# Editing an antibody against a Photobacterium aquae ATPase

The target is an ATPase from Photobacterium aquae, possibly one domain of it: MINIKGNGDTMDQADTLRHFFARQESRNHLERCIEEVRDSIRDGNFTLLNYQLNELEKAQLDFESFEE

The starting antibody Fv, with heavy (HC) and light (LC) chains each numbered sequentially: VH: EVKLEESGGGLVQPGGSMKLSCVASGIIFSDYIMSWVRQSPEKGLEWVAEIGVFLGITATHYAASVKGRFTISRDDSKSSVYLQMNNLRPEDTGIYYCTTDSLYDLGGGYWGQGTSLTVSS VL: DIVLTQSPASLAVSLGQRATISCRASESLEKSGYNVLNWFQQRPGQPPKLLIYAGSNLASGVPARFSGSGSGTDFSLNIHPMEEDDTAMYFCQQDKSIPRTFGGGTKLEIK

In silico complex, binder last:
Amino acid sequence: MINIKGNGDTMDQADTLRHFFARQESRNHLERCIEEVRDSIRDGNFTLLNYQLNELEKAQLDFESFEE
Amino acid sequence: EVKLEESGGGLVQPGGSMKLSCVASGIIFSDYIMSWVRQSPEKGLEWVAEIGVFLGITATHYAASVKGRFTISRDDSKSSVYLQMNNLRPEDTGIYYCTTDSLYDLGGGYWGQGTSLTVSS
Amino acid sequence: DIVLTQSPASLAVSLGQRATISCRASESLEKSGYNVLNWFQQRPGQPPKLLIYAGSNLASGVPARFSGSGSGTDFSLNIHPMEEDDTAMYFCQQDKSIPRTFGGGTKLEIK
């Protein structure tokens, strides 16, 4: 049970973890964007919608890049 | 070319009523939030009211100083926005501008030439 | 309500020099990855015209000598080089919150 840094298996696991965390952050960002659009519709604050819909589209494309 | 043309201003006594109109051309009217902004030497530029439609939901908002006295409305078939103003006060005096904001184009803010309202005895 | 404070109230700048106008917001104007702050120019006897949107983006047809910068609560409009046609009132405006609010304006003229 000795953790040897620099090992090929250790680097493969680190890359897998970095990918997982990046995907999770992308998903969290997408969820925040959806919530912001929902809030703007609920509040009737439509001048923010063009900014928010643009950011939502970017977030969706970013998250979709992890599902390939 | 985008054009916004306001009309309906004039002189009115305190407590009176007036209706402003604004007709738009050169835009897809249903894609825009329409607003009224007024300008006076004393208060500068002051947002008055706005009306937008998104996914069949209409939202209207008013400045606290006019809520209950002013009503904004729109007729998309006429590319027009209106401001019904009741119980007018001297502090409502100013130039009233029709303005736009695009739901889809970040740089799509346009202003009309303005129509003058004077509330005085 | 978000209060926008412009400074200076009045500014005289020589032809060809740099004019800088500040706008400070009472709270951050950052929302959804954007700074929701616009700049308007109002020449004498004319309605306001959009110059800058989202803090730093030039509106269509606006000369490159205009620029916007800043983020959060502190924003600037720069004009360089100053030209005669730039004599006007300049206003900042936020669209983050209802009610929408404007700065008090800055009068810019040729020295």
């Amino acid at each position: 049970m000795i953790n040897i840094k620099g090992n090929g298996d250790t680097m493969d696991q680190a890359d897998t973890l970095r990918h997982f965390f990046a995907r999770q952050e992308s998903r969290n960002h997408l969820e925040r964007c959806i919530e912001e659009v929902r809030d703007s519709i609920r509040d009737g604050n439509f001048t923010l919608l063009n900014y928010q819909l643009n950011e939502l589209e970017k977030a969706q494309l970013d998250f979709e890049s992890f599902e390939e | 070319e985008v054009k916004l043309e306001e009309s309906g201003g004039g002189l009115v006594q305190p407590g009176g009523s007036m209706k402003l109109s604004c007709v738009a051309s050169g835009i897809i009217f249903s894609d825009y939030i329409m607003s009224w902004v007024r300008q006076s030497p004393e208060k500068g530029l002051e947002w008055v009211a706005e009306i937008g439609v998104f996914l069949g939901i209409t939202a209207t908002h008013y400045a606290a100083s006019v809520k209950g006295r002013f009503t904004i409305s729109r007729d998309d078939s006429k590319s027009s926005v209106y401001l019904q103003m009741n119980n007018l006060r001297p502090e409502d005096t100013g130039i009233y501008y029709c303005t736009t904001d695009s739901l889809y184009d970040l740089g799509g803010g346009y202003w009309g030439q303005g129509t003058s309202l004077t509330v005085s005895s | 309500d978000i209060v926008l404070t412009q400074s200076p109230a009045s500014l005289a700048v020589s032809l060809g020099q740099r004019a800088t106008i500040s706008c400070r917001a009472s709270e951050s104007l950052e929302k959804s990855g954007y700074n929701v702050l616009n700049w308007f120019q109002q020449r004498p006897g004319q309605p306001p015209k959009l110059l800058i949107y989202a803090g730093s983006n030039l509106a269509s047809g606006v000369p490159a000598r205009f620029s916007g910068s800043g983020s959060g609560t502190d924003f600037s409009l720069n004009i360089h080089p100053m030209e005669e046609d730039d004599t006007a009132m300049y206003f900042c405006q936020q669209d983050k919150s209802i009610p929408r609010t404007f700065g008090g304006g800055t009068k810019l003229e040729i020295k």

All structures and outcomes here come from computation, not experiment.

## The loops around Thr47 and Phe46

Would HC I28T with LC D95L likely compromise the binder's hold on the target? Unlikely; the hold would probably tighten. HC position 28, in CDR-H1, makes no steady contact either way. In CDR-L3, LC Leu95 lies against the target's Thr47 as the aspartate did, perhaps sparing the cost of burying a charge. Both edits enter the parent sequence, the best design so far.

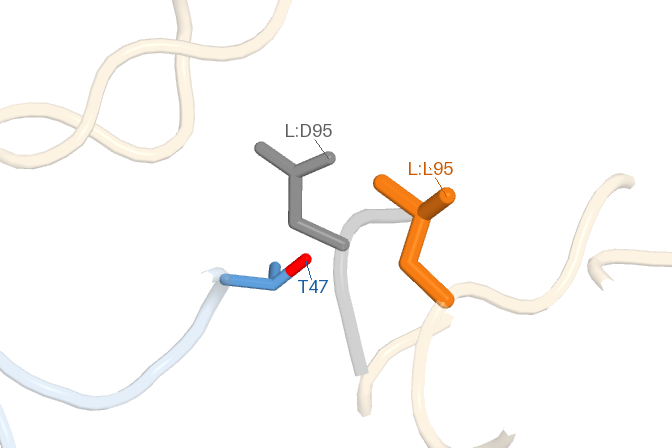
LC D95L beside Thr47, with the old side chain gray, the new one orange and the target blue. Throughout, dashed lines are the polar contacts of just the one model drawn; only those that persist from model to model count as bonds in the text.

Is predicted binding lower or higher after HC F54I and LC I98L? Lower, so the parent sequence stays. In CDR-H2, HC Phe54 spans the target's Phe46, Leu49 and Leu53, while the smaller isoleucine misses Leu53. LC Leu98, in CDR-L3, still meets the target's Asn45, so the reduced hydrophobic coverage is the likelier cause.

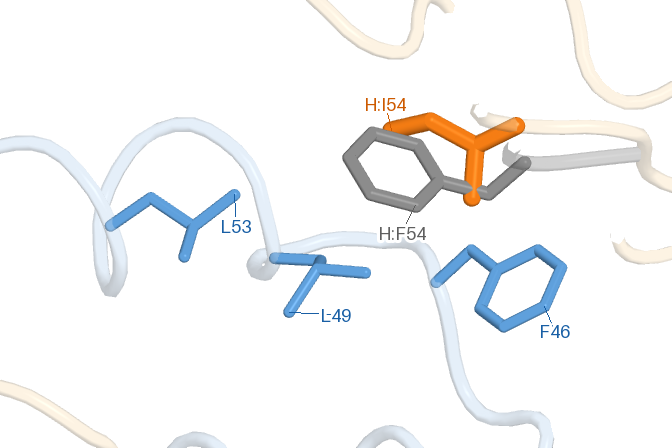
HC F54I beside the target's Phe46, Leu49 and Leu53.

Is the variant with HC Y104F and LC V36L predicted to bind worse than the parent sequence? No, better, and both edits are kept. In CDR-H3, HC Phe104 retains the backbone hydrogen bond to the target's Tyr51 and adds contact with Asn50. LC Leu36, in CDR-L1, stays against the target's Leu48, although LC Leu95 leaves Thr47. Either the shed hydroxyl or the longer aliphatic side chain may improve the fit.

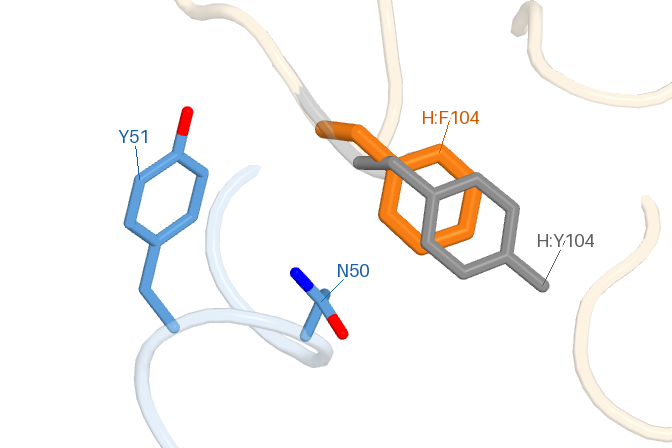
HC Y104F beside the target's Asn50 and Tyr51.

## The helical face from Phe46 to Leu53

Consider HC I33L with LC L36F. Do they raise, lower or preserve predicted binding? They lower it sharply and are dropped. HC Leu33, in CDR-H1, still touches the target's Phe46, and LC Phe36 reaches Tyr51 as well as Leu48. Other contacts rearrange, with HC Phe54 and Phe104 both leaving the target's Asn50. The ring may be too bulky, though the contacts do not settle this.

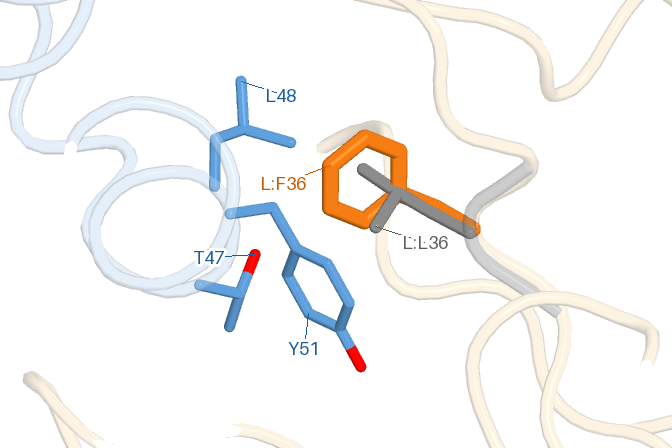
LC L36F near the target's Thr47, Leu48 and Tyr51, with the old binder laid onto the new pose.

Which better describes the variant with HC F54L and HC L103A: a stronger predicted binder than the parent sequence, or a weaker one? A much weaker one, which cannot be placed reliably on the target. In the parent sequence, HC Phe54 covers the target's Phe46, Leu49, Asn50 and Leu53, and HC Leu103 in CDR-H3 also meets Phe46. Shrinking both plausibly strips too much from this hydrophobic patch.

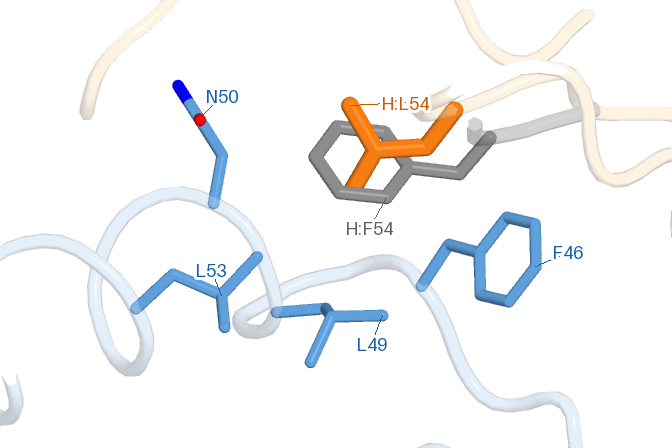
HC F54L beside the target's Phe46, Leu49, Asn50 and Leu53.

Would HC L55I with LC Y34Q likely compromise the hold? Yes, it would probably loosen. HC position 55, in CDR-H2, loses a faint contact with the target's Leu53. In CDR-L1, LC Gln34 keeps the tyrosine's contacts with the target's Leu48 and Tyr51, and even hydrogen-bonds to Tyr51. But HC His61, Phe104 and Leu106 each lose a contact, so the new bond may not repay the loss of a broad ring.

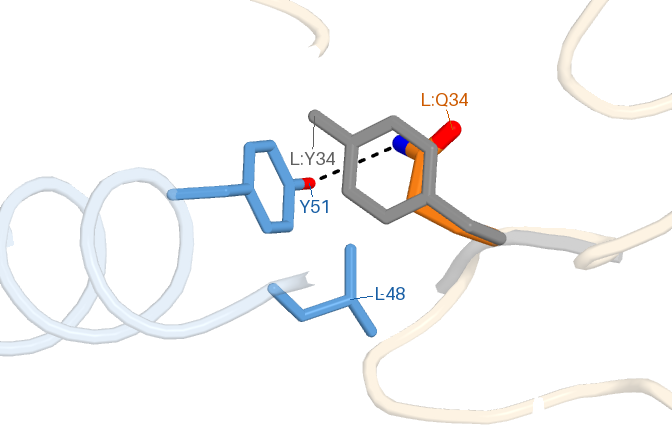
LC Y34Q beside the target's Leu48 and Tyr51.

## The Asn45 loop and neighboring helix

Is predicted binding lower or higher after HC V53T and LC I98G? Much lower. HC position 53, in CDR-H2, only grazes the target's Phe46 either way, but LC Gly98 has no side chain to rest against Asn45. The pose shifts, gaining contacts at the target's Ile41 and Thr47 while losing some at Gly44 and Asn50. LC Ile98 may help seat the binder.

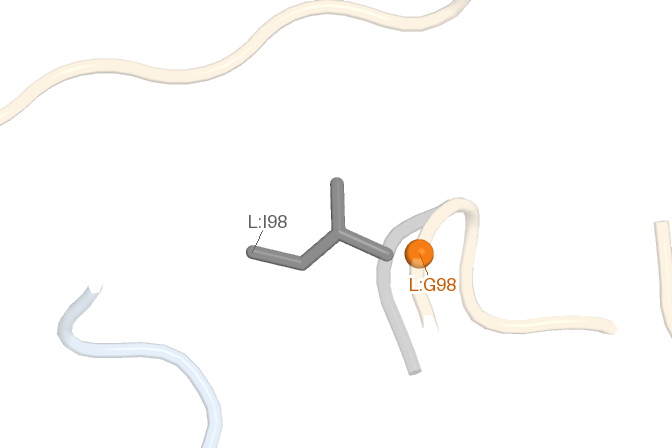
LC I98G, with the old binder laid onto the new pose and no target residue near enough to draw.

Is the variant with HC L106P and LC I98K predicted to bind worse than the parent sequence? Yes, far worse, with no dependable pose. HC Leu106, in CDR-H3, normally lies against the target's Leu48 and Tyr51 and makes a backbone hydrogen bond to Tyr51. Proline constrains the loop and lacks an amide hydrogen, while lysine brings charge to the Asn45 contact. Either could be responsible.

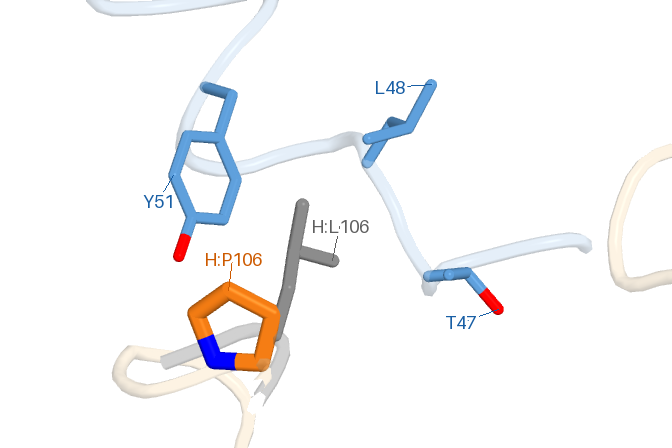
HC L106P near the target's Thr47, Leu48 and Tyr51, with the variant laid onto the earlier pose.

## CDR-H3 and its surroundings

Consider HC D101R with HC G108D, both in CDR-H3. Do they raise, lower or preserve predicted binding? They raise it, and both join the parent sequence. HC Asp101 has no steady contact by now, whereas the longer arginine hydrogen-bonds to the target's Thr47. LC Leu36 also gains Thr47, while HC Phe104 loses its backbone bond to Tyr51. Arginine's reach is an appealing explanation, but HC Asp108, though it makes no steady contact, could help by shaping the loop.

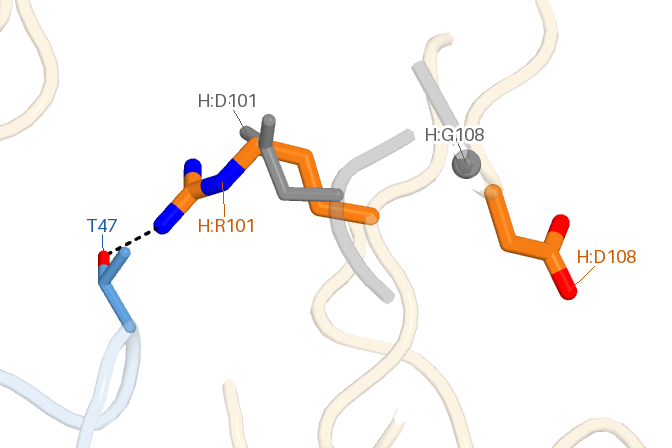
HC D101R and HC G108D, shown with the target's Thr47.

Which better describes the variant with HC F104D and HC L106A: a stronger predicted binder or a weaker one? A far weaker one, without a credible pose. A charge replaces the ring that lay against the target's Asn50, and alanine offers little of leucine's reach toward Leu48 and Tyr51. CDR-H3 seems to need nonpolar bulk here.

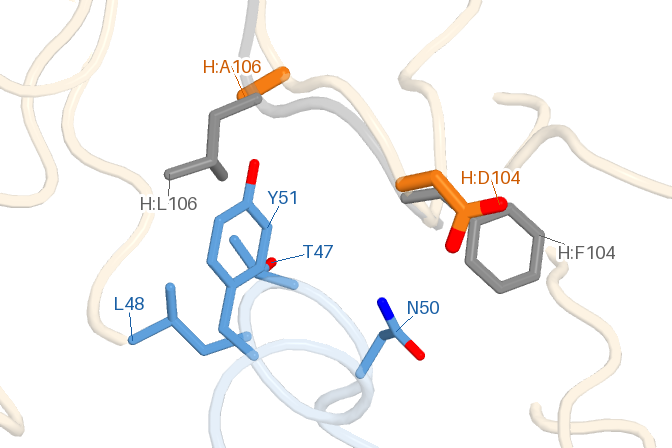
HC F104D and HC L106A near the target's Thr47, Leu48, Asn50 and Tyr51, with the variant laid onto the earlier pose.

## The hydrophobic contacts at Phe46 and Leu48

Would HC F54D with LC L36A likely compromise the hold? Yes, probably severely, as no reliable pose emerges. Aspartate is a poor partner for the target's Phe46, Leu49 and Leu53, and alanine cuts back the side chain that met Thr47 and Leu48. Two hydrophobic footholds are presumably undermined at once.

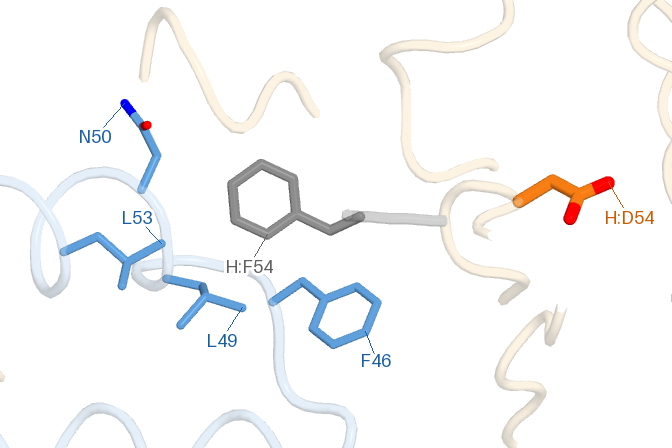
HC F54D near the target's Phe46, Leu49, Asn50 and Leu53, with the variant laid onto the earlier pose.

Is predicted binding lower or higher after HC A59V and HC L106A? Far lower, and the binder's placement becomes uncertain. HC Ala59, in CDR-H2, sits against the target's Gly44 and Phe46, where valine may be crowded. Yet every variant lacking HC Leu106 has fared this way, suggesting that its contact with Leu48 and Tyr51 matters.

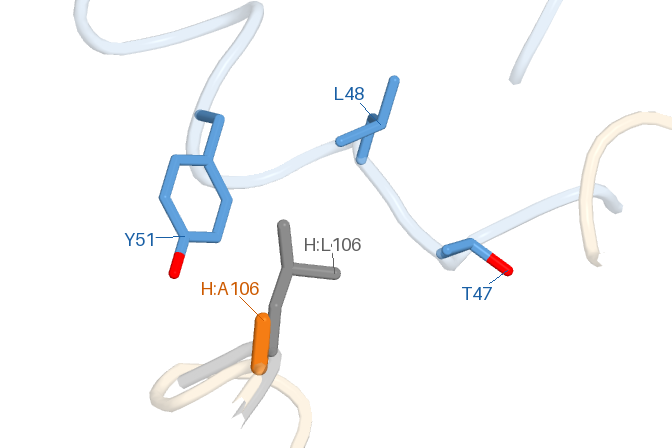
HC L106A near the target's Thr47, Leu48 and Tyr51, with the variant laid onto the earlier pose.

Is the variant with HC F54I and LC R100A predicted to bind worse than the parent sequence? Yes. Isoleucine keeps the target's Phe46 and Leu49 but gives up Asn50 and Leu53. In CDR-L3, alanine removes the hydrogen bonds from LC Arg100 to the target's Asn45 and Thr47, and LC Leu95 takes over from LC Leu36 against Thr47. Both the lost packing and the lost bonds may contribute.

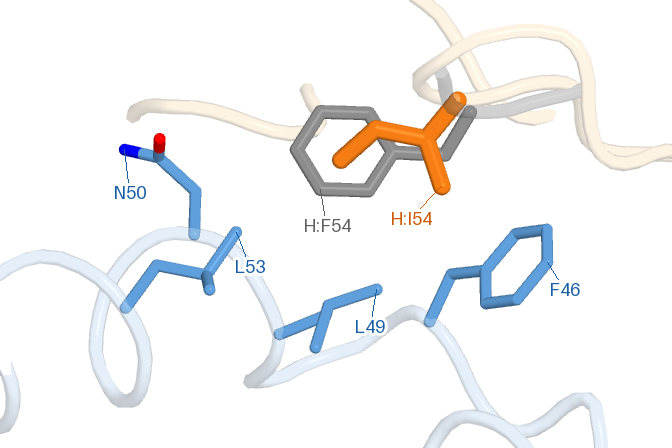
HC F54I beside the target's Phe46, Leu49, Asn50 and Leu53.

## The polar rim and the Phe46 patch

Consider HC L55E with LC S32T. Do they raise, lower or preserve predicted binding? They roughly preserve it, so the parent sequence stands. Glutamate gives up only a glancing contact with the target's Leu53. In CDR-L1, threonine retains serine's hydroxyl and its hydrogen bonds to the target's Glu36 and Gln52, while also leaning against Gln52. The chemistry that matters appears conserved.

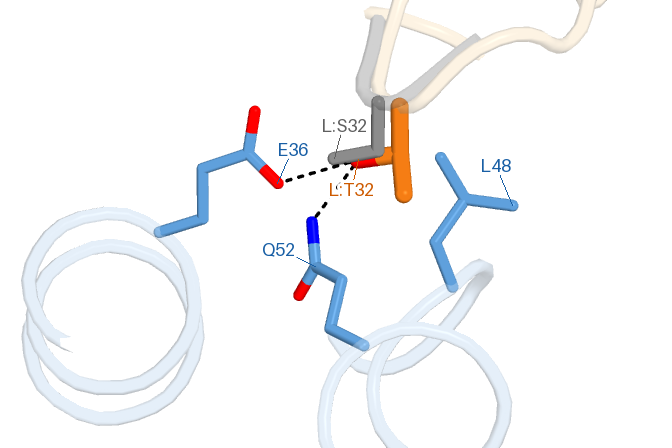
LC S32T beside the target's Glu36, Leu48 and Gln52.

Which better describes the variant with HC L103F and LC S97Y: a stronger predicted binder or a weaker one? Neither; it is about equivalent and is not adopted. HC Phe103 meets the target's Phe46 as leucine did, and CDR-L3 position 97 loses only a marginal touch with Asn45. Backbone bonds appear from HC Phe104 to Tyr51 and LC Leu95 to Thr47, without evident benefit.

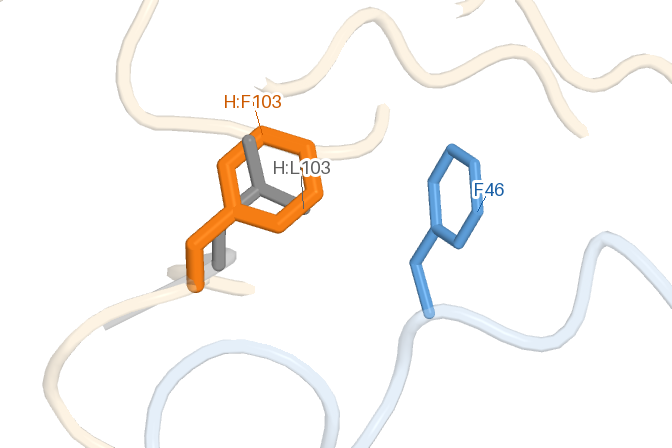
HC L103F beside the target's Phe46.

Would HC F54Y with LC S32R likely compromise the hold? Yes, probably by a wide margin. Tyrosine keeps the target's Phe46, Leu49 and Leu53 and hydrogen-bonds to Asn50. Arginine forms a salt bridge with Glu36 and touches Leu48 and Tyr51, but the bond to Gln52 disappears. These attractive contacts do not explain so large a drop; crowding or the cost of burying polar groups might.

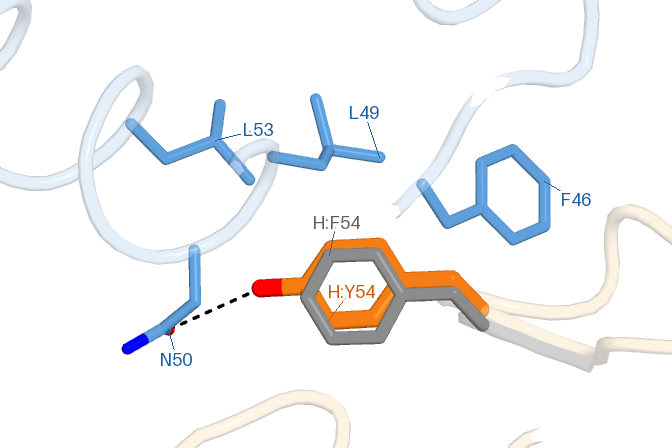
HC F54Y beside the target's Phe46, Leu49, Asn50 and Leu53.

## What the target asks of a binder

The best design carries HC I28T, D101R, Y104F and G108D with LC V36L and D95L. It is predicted to bind far better than the start, with a moderately confident interface: VH: EVKLEESGGGLVQPGGSMKLSCVASGITFSDYIMSWVRQSPEKGLEWVAEIGVFLGITATHYAASVKGRFTISRDDSKSSVYLQMNNLRPEDTGIYYCTTRSLFDLGDGYWGQGTSLTVSS VL: DIVLTQSPASLAVSLGQRATISCRASESLEKSGYNLLNWFQQRPGQPPKLLIYAGSNLASGVPARFSGSGSGTDFSLNIHPMEEDDTAMYFCQQLKSIPRTFGGGTKLEIK

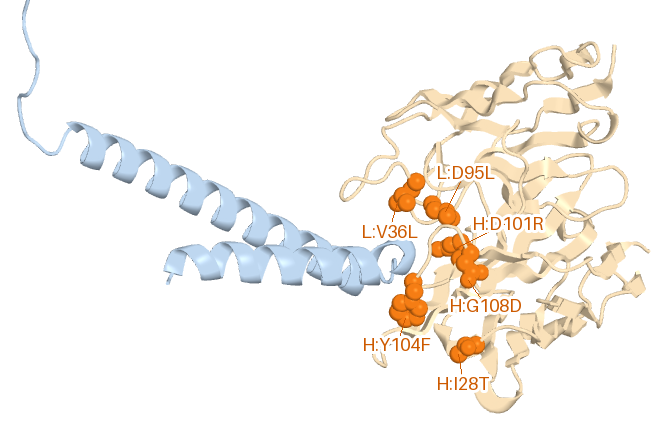
The final complex, with the target pale blue, the binder pale orange and changed side chains as orange spheres.

Since edits came in pairs, individual roles remain inferences. The predictions favor hydrophobic coverage of the target's Phe46, Leu49 and Leu53, with phenylalanine at HC 54 and leucine or phenylalanine at HC 103. Around the target's Leu48, Asn50 and Tyr51, they favor HC Phe104 and Leu106 with LC Tyr34 and Leu36.

At the polar sites, they favor long hydrogen-bond donors, HC Arg101 toward Thr47 and LC Arg100 toward Asn45 and Thr47, with LC Ile98 resting against Asn45. The target's Glu36 and Gln52 appear to suit a small hydroxyl-bearing side chain at LC 32.

The predictions argue against shrinking or charging the hydrophobic anchors, and against large side chains at LC 32 or an aromatic ring at LC 36. An extra hydrogen bond or salt bridge does not by itself mean stronger predicted binding.